Q: The target is a metal-binding protein from Actinomycetes: MASLKRTPLTIGVKDLMHSPGEMREHTLDVLAPEKYGEAVAVVPEGTPMTIEVRLEGLHEGILVTCEVATDAHAECVRCLDEFSLPVRVDFQELFTYSSSEADSYTVVDDSVMLESIIRDAVVLDLPFQPVCKPDCYGLDPTTGEKLTSESAKTRGQDIDPRWLELGKLLESDGQQAP

The starting minibinder is: SHLERAREAIKAAVAEMPKDESNAIKRAELQRLYQYLLEGFNPKAVIRKALMMLGGLSEPLRELYDEMMNQ

Predicted complex (target, then binder):
């Protein structure tokens, strides 16, 4: 038996189960009960989450409409900087009164338990390859320093000094470029 | 079950993907989604994500998703 009331992500729906067409809304401010995600983007355990929930009674179950807002810790795949990534996901799912399939959501003890569906929604929204900003230039392969738009343009024009010294430019002329 | 069918649909999408380097990232991401199924993520949510990643161009994923949404 799932924990009936231990988690703030369990909402009683007994009042709706006998009243098709009735609805309720909730705003929940909770902490992530576990770490969401494992790679370069995670929502740590204890991260604040704001959850807006709409519950509507239907003949066959409770229709749950949900919007979750939280923040992930992410690592940019281009420059390796850590940054905060806003996460906002929504979903709508039917929690049925009787289980017809093992992988469906059901009402248990007159309640809907939102932990797994929220985890799934958040984790699946996390980027596989986070980027700190759309125009991140990454790291200089020679120095390991973070490129800016100015240093990225400079690197694109300035050739590695080893190239210049080796006469790739035909030394007989070329430029005294730095 | 939807779980069993979701696993087969993702495997089919991976198998039909060209083996060239331009698809290596998408292939790896589909394999990660397959791992989410093995970890107990809801099959409908995983299939929707997989289909969005492929721009709706996987017939096995699209057929399964349509079936999931029409039930």
């Amino acid at each position: 038996m799932a924990s009936l009331k231990r988690t703030p992500l369990t909402i009683g729906v007994k009042d709706l189960m006998h009243s098709p067409g009735e609805m309720r809304e909730h705003t929940l401010d909770v902490l992530a009960p576990e770490k969401y995600g494992e790679a370069v983007a995670v929502v740590p355990e204890g991260t604040p989450m704001t959850i807006e929930v709409r519950l509507e009674g239907l003949h066959e179950g409770i229709l749950v409409t949900c919007e979750v807002a939280t923040d992930a810790h992410a690592e940019c795949v281009r420059c390796l900087d850590e940054f905060s990534l806003p996460v906002r996901v929504d979903f709508q799912e039917l929690f049925t009164y009787s289980s017809s399939e093992a992988d469906s959501y059901t009402v248990v003890d007159d309640s809907v338990m939102l932990e797994s569906i929220i985890r799934d929604a958040v984790v699946l929204d996390l980027p596989f390859q986070p980027v700190c900003k759309p125009d991140c230039y990454g790291l200089d392969p020679t120095t390991g320093e973070k490129l800016t738009s100015e240093s990225a343009k400079t690197r694109g024009q300035d050739i590695d000094p080893r190239w210049l010294e080796l006469g790739k430019l035909l030394e007989s002329d070329g430029q005294q470029a730095p | 079950s939807h779980l069993e069918r979701a696993r087969e649909a993702i495997k089919a999408a991976v198998a039909e993907m060209p083996k060239d380097e331009s698809n290596a990232i998408k292939r790896a991401e589909l394999q990660r989604l397959y791992q989410y199924l093995l970890e107990g993520f809801n099959p409908k949510a995983v299939i929707r994500k997989a289909l969005m990643m492929l721009g709706g161009l996987s017939e096995p994923l699209r057929e399964l998703y349509d079936e999931m949404m029409n039930q």

A: All structures and binding effects here are computed, and it would take experiments to confirm them.

Q: What does H2Y do in the binder's first helix?

A: Computed binding goes down. His2 rests against the target's Asp103, whereas Tyr2 makes a backbone hydrogen bond to it. That bond may not make up for the lost packing.

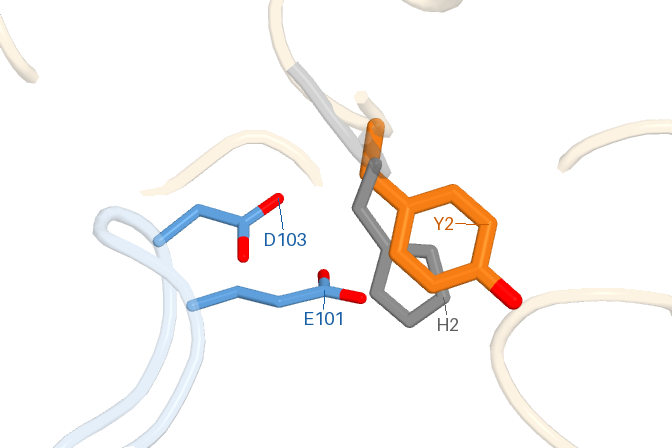
H2Y near target Glu101 and Asp103, with the old side chain gray, the new one orange and target residues blue. Only one of the repeated predictions is pictured each time, with dashes for its possible hydrogen bonds; some don't hold up in repeat predictions, and the text doesn't count them.

Q: What about V46Y, in the third helix?

A: This mutant is expected to be a far weaker binder. Val46 sits against the target's Leu124, and with tyrosine the binder cannot be placed reliably. The ring probably needs more room than this site offers.

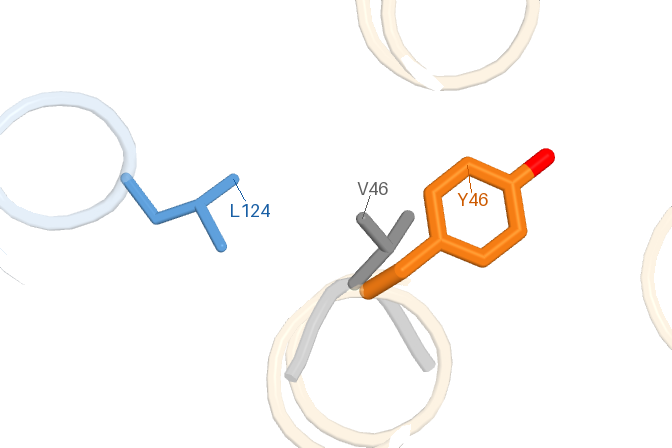
V46Y overlaid on the earlier pose, beside target Leu124.

Q: How does L3F fare in the first helix?

A: It comes out behind in the prediction. Leu3's backbone hydrogen bond to target Asp103 gives way to packing by Phe3, and the binder shifts. Its His2 gains a backbone bond to Asp103, while its Asn42 switches a hydrogen bond from Asp103's backbone to target Tyr105. Accommodating the ring may cost more than it returns.

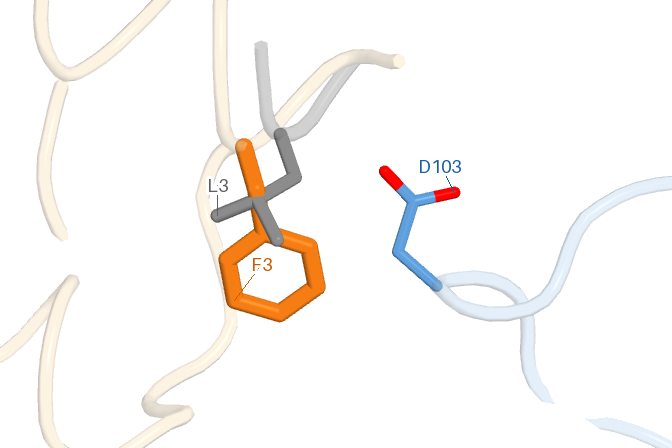
L3F beside target Asp103.

Q: And P43V, at the start of the third helix?

A: The predicted effect is negative. Pro43 lies against target Asp103, which valine only grazes, and binder Asn42 again trades Asp103's backbone for target Tyr105. Proline's rigid ring may help hold this corner in place.

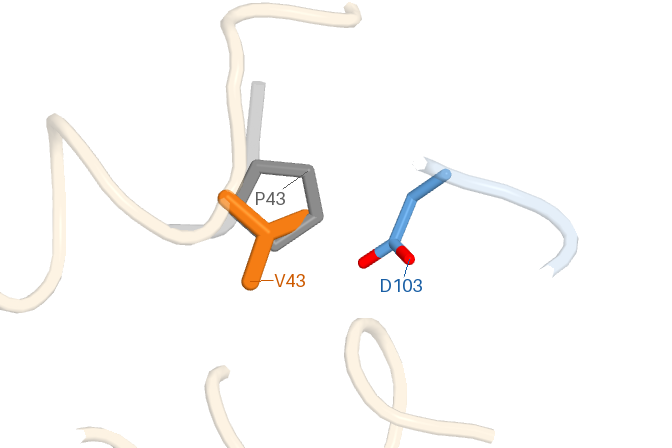
P43V near target Asp103, with the old binder overlaid on the new pose.

Q: What happens with E29N, in the second helix?

A: Computed binding goes up, and this mutant replaces the starting design as the running best. Like glutamate, Asn29 contacts target Phe128, but it adds a hydrogen bond to target Gln129 as the pose adjusts. Its short amide can both donate and accept hydrogen bonds, which plausibly suits a glutamine partner.

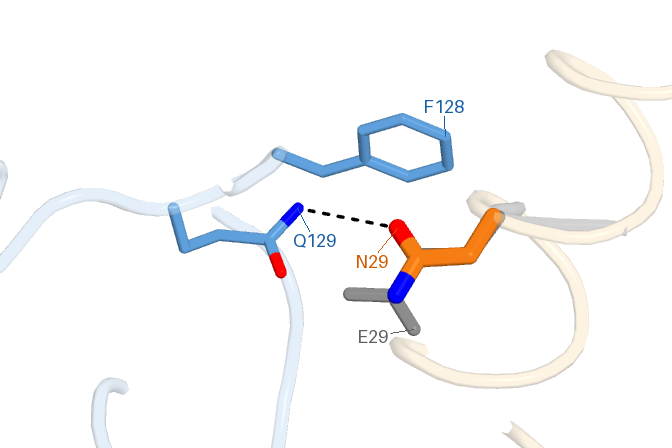
E29N with target Phe128 and Gln129.

Q: With Asn29 in place, what does H2Y do?

A: It is predicted to diminish binding here too. Tyrosine hardly reaches target Asp103, where histidine fits closely, so both results suggest that histidine's packing is useful.

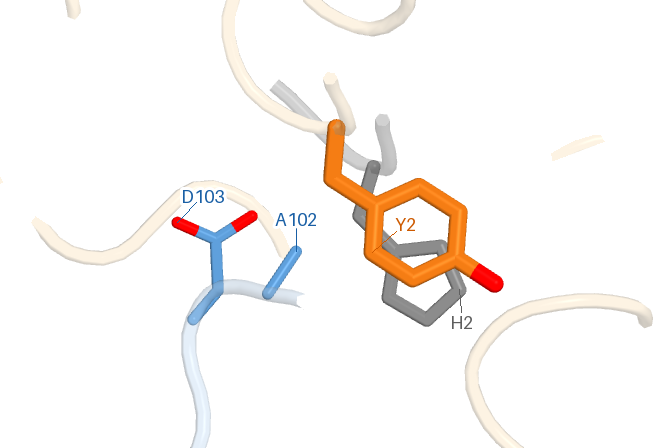
H2Y near target Ala102 and Asp103.

Q: How about L3S?

A: Computed binding stays about level, so the substitution is not kept. In the running best, Leu3 has no consistent target contact, and serine only brushes target Asp103, leaving little to gain or lose.

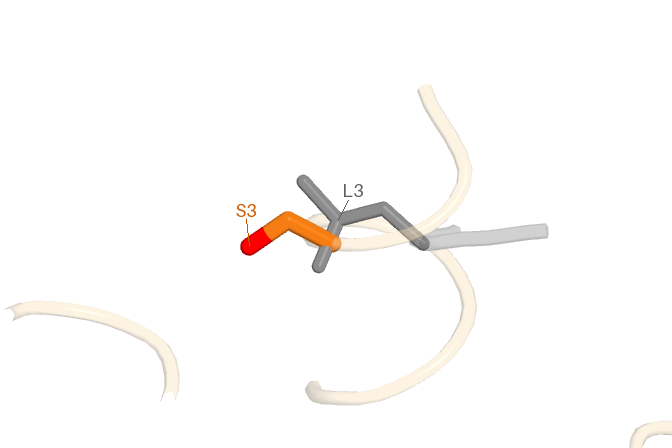
L3S, with no target residue near enough to show.

Q: What does L33Y do in the second helix?

A: Computed binding goes down sharply. Leu33 contacts target Phe128, and tyrosine reaches target Leu124 as well. The binder moves, and its Lys49 exchanges a hydrogen bond to Leu124's backbone for a salt bridge with target Asp125. Binder Glu39 also leaves the like-charged target Glu38. Those apparent gains seem outweighed by the bulky ring displacing a better fit.

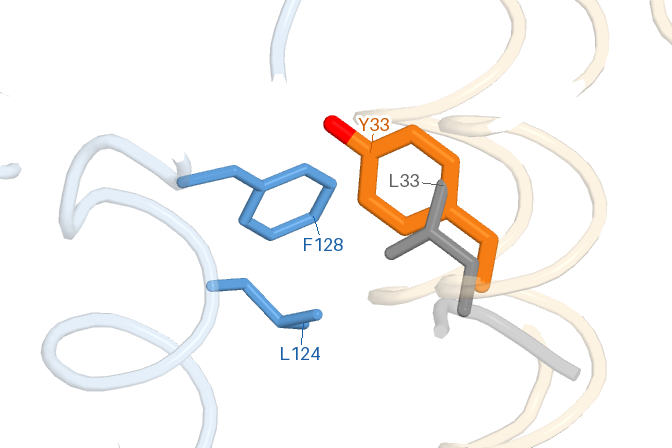
L33Y with target Leu124 and Phe128.

Q: And I25T, earlier in that helix?

A: The predicted effect is neutral, and isoleucine stays. Ile25 only skims the target's Gln129, Leu169, Leu170 and Asp173, while threonine skims just Gln129. Such glancing contacts probably contribute little.

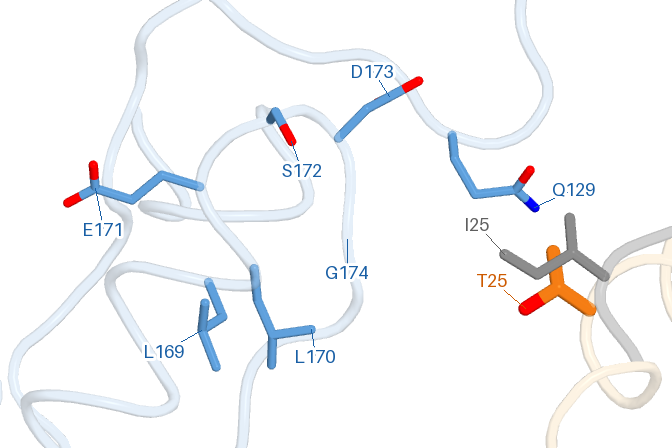
I25T with target Gln129 and the stretch from Leu169 to Gly174.

Q: What comes of Y36F, also in the second helix?

A: It comes out far behind in the prediction. Both rings lie against the target's Val123, Leu124 and Phe128, so the contacts do not explain the drop. The hydroxyl is the only chemical difference and appears to matter.

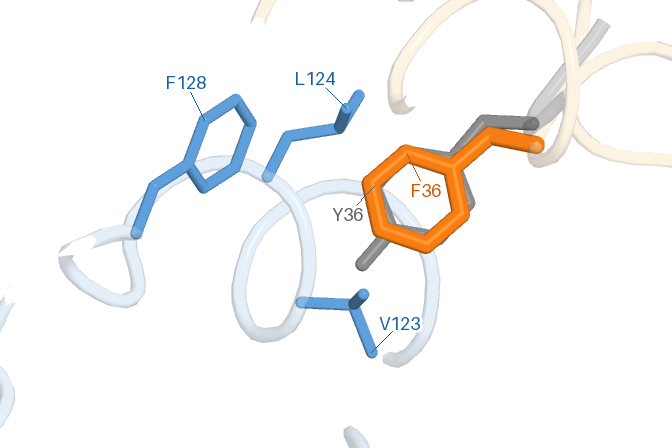
Y36F with target Val123, Leu124 and Phe128.

Q: What about R32K, a turn back along the helix?

A: Predicted binding is essentially unchanged, and arginine is retained. Either side chain leans on target Phe128. Both offer a long carbon stem and a positive tip, which may make them interchangeable beside this ring.

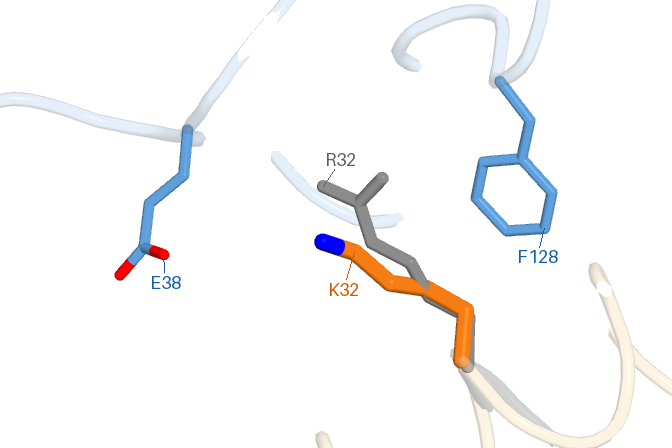
R32K near target Glu38 and Phe128.

Q: How does N29L compare with the running best?

A: It is expected to be a much weaker binder. Leucine still meets target Phe128, but its side chain cannot hydrogen-bond to target Gln129. The pose changes, and binder Tyr36 loses contact with Phe128. Since glutamate also lacks the Gln129 bond, that link likely underlies asparagine's advantage.

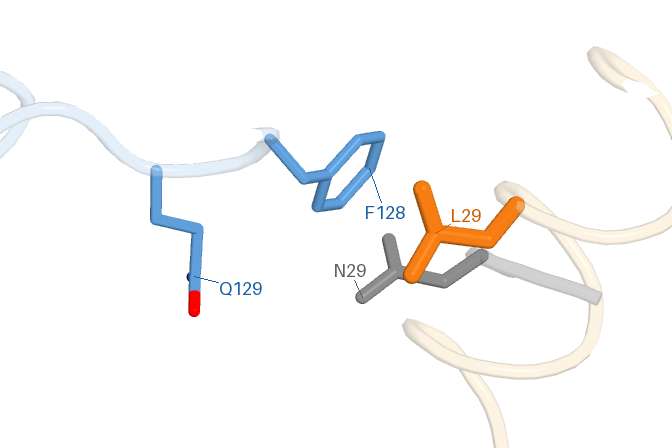
N29L with target Phe128 and Gln129.

Q: What does N42S do, in the loop between the second and third helices?

A: It is predicted to diminish binding. Serine keeps the backbone hydrogen bond to target Asp120, but loses asparagine's bond to the backbone of target Asp103 and its packing against target Tyr105. Binder Pro43 also comes away from Asp103. Serine seems too short to span these partners.

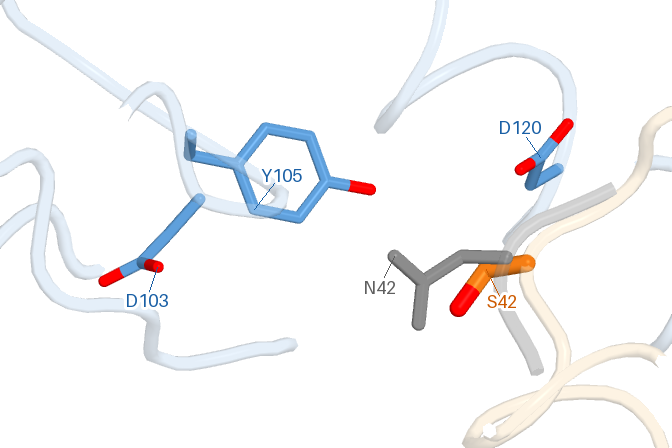
N42S with target Asp103, Tyr105 and Asp120.

Q: And F41N, next door?

A: The predicted effect is strongly negative. Phe41 nestles against Arg119, Asp120, Val123 and Leu124 on a target helix, while the mutant has no dependable modelled placement. A small polar amide presumably cannot replace that broad hydrophobic surface.

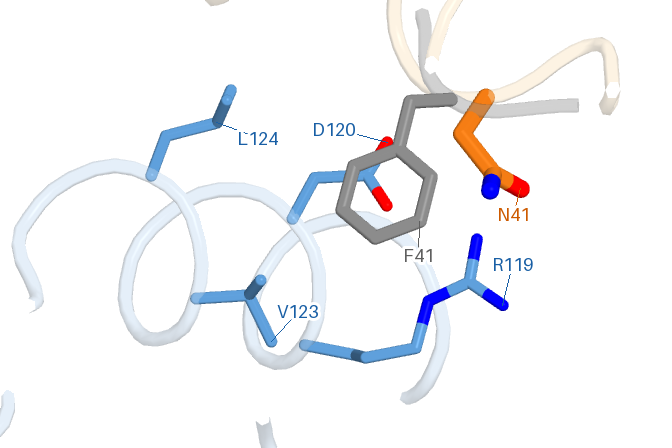
F41N overlaid on the earlier pose, with target Arg119, Asp120, Val123 and Leu124.

Q: What happens with A45L, in the third helix?

A: It is predicted to boost binding and joins E29N in the running best. Ala45 scarcely meets target Leu124, whereas leucine settles against target Asp120 and Ala121. As the binder shifts, its Arg48 gains a salt bridge to target Asp90 and a hydrogen bond to that residue's backbone. Binder Asn42 now hydrogen-bonds to target Tyr105 instead of packing there, releasing target Asp103, and binder Glu39 moves away from target Glu38. Leucine probably fills spare space, though the rearranged polar contacts may share the credit.

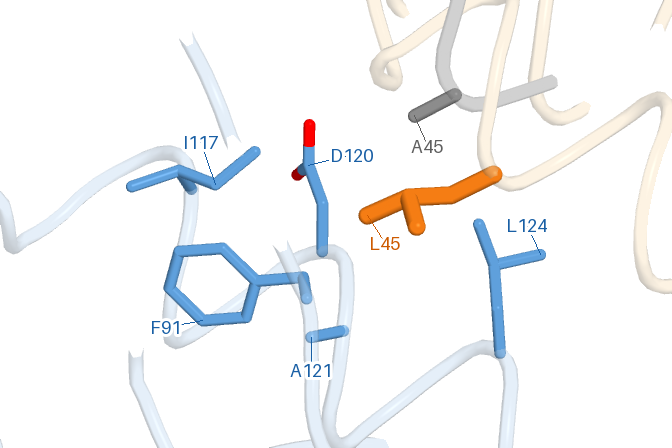
A45L with target Phe91, Ile117, Asp120, Ala121 and Leu124.

Q: On that background, how does I25E fare?

A: It comes out about even in the prediction and is not carried forward. Ile25 now rests on target Leu169, while glutamate lies against target Gln129 instead. As with threonine, the position appears tolerant.

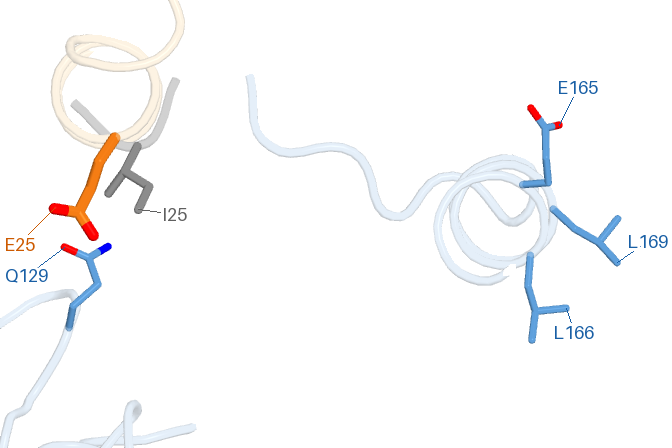
I25E with target Gln129, Glu165, Leu166 and Leu169.

Q: What about N42Y, back in the loop?

A: Computed binding goes down steeply. Asn42 hydrogen-bonds to target Tyr105 and fits against target Ile117 and Asp120. Tyrosine keeps the backbone bond to Asp120, but hydrogen-bonds to target Glu93 and presses against it and Tyr105. The binder shifts, its Phe41 losing target Arg119 and its Lys49 losing a bond to target Leu126's backbone. Taken with serine, this suggests a site sized for asparagine.

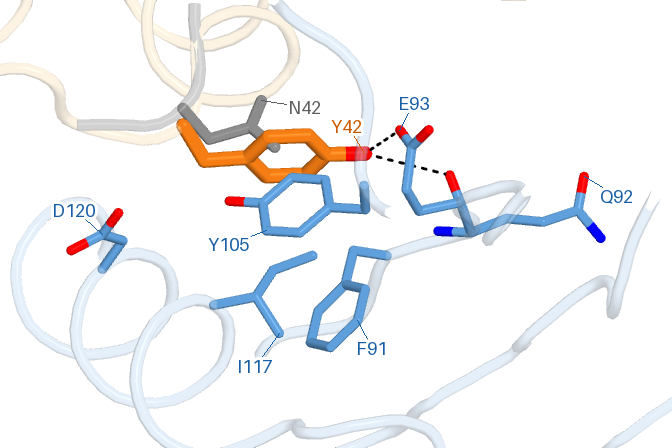
N42Y with target Phe91, Gln92, Glu93, Tyr105, Ile117 and Asp120.

Q: And L3S, now that Leu45 is present?

A: Again, computed binding holds roughly steady, and leucine stays. A faint contact with target Asp103 becomes a backbone hydrogen bond, apparently worth little here.

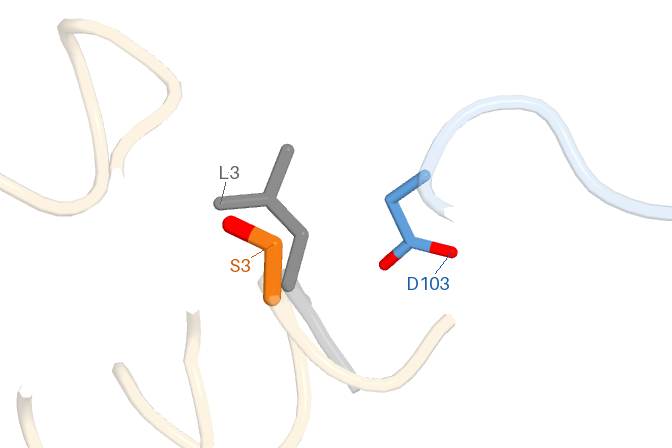
L3S beside target Asp103.

Q: Which design is best overall?

A: E29N+A45L, which comes out far ahead of the start in the prediction, with a confidently modelled interface: SHLERAREAIKAAVAEMPKDESNAIKRANLQRLYQYLLEGFNPKLVIRKALMMLGGLSEPLRELYDEMMNQ

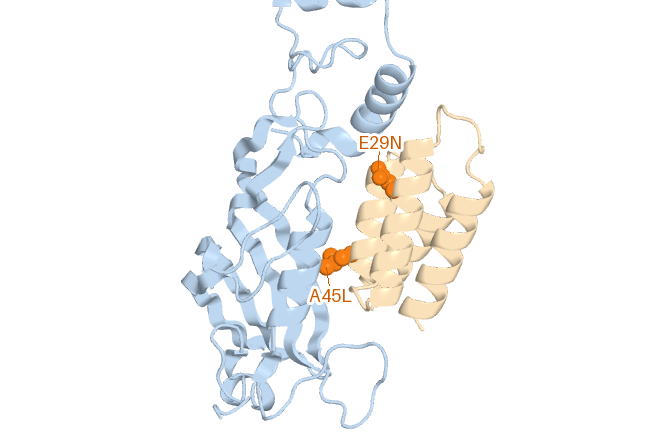
The final complex, with the target pale blue, the binder pale orange and the E29N+A45L side chains as orange spheres.

Q: What does this target want from a binder?

A: The predictions favor snug hydrophobic cover of the target's Val123, Leu124 and Phe128. On the binder, that means aromatic Phe41, Tyr36 with its hydroxyl, and aliphatic Leu33 and Val46, with Leu45 extending the cover to target Asp120 and Ala121.

Around that core, they favor short amides at binder Asn29 and Asn42, bonding to target Gln129 and Tyr105 respectively. In the model, binder Lys44 and Arg48 pair with target Glu93 and Asp90, and binder Lys49 bonds to the target's backbone, though no substitution tests these directly.

Binder positions 25 and 32 tolerate the changes tried, and position 3 accepts serine. The predictions disfavor replacing the binder's His2 with tyrosine or Pro43 with valine, adding bulky rings at 3, 33, 42 or 46, shrinking 41 or 42, and removing the polar groups at 29 or 36.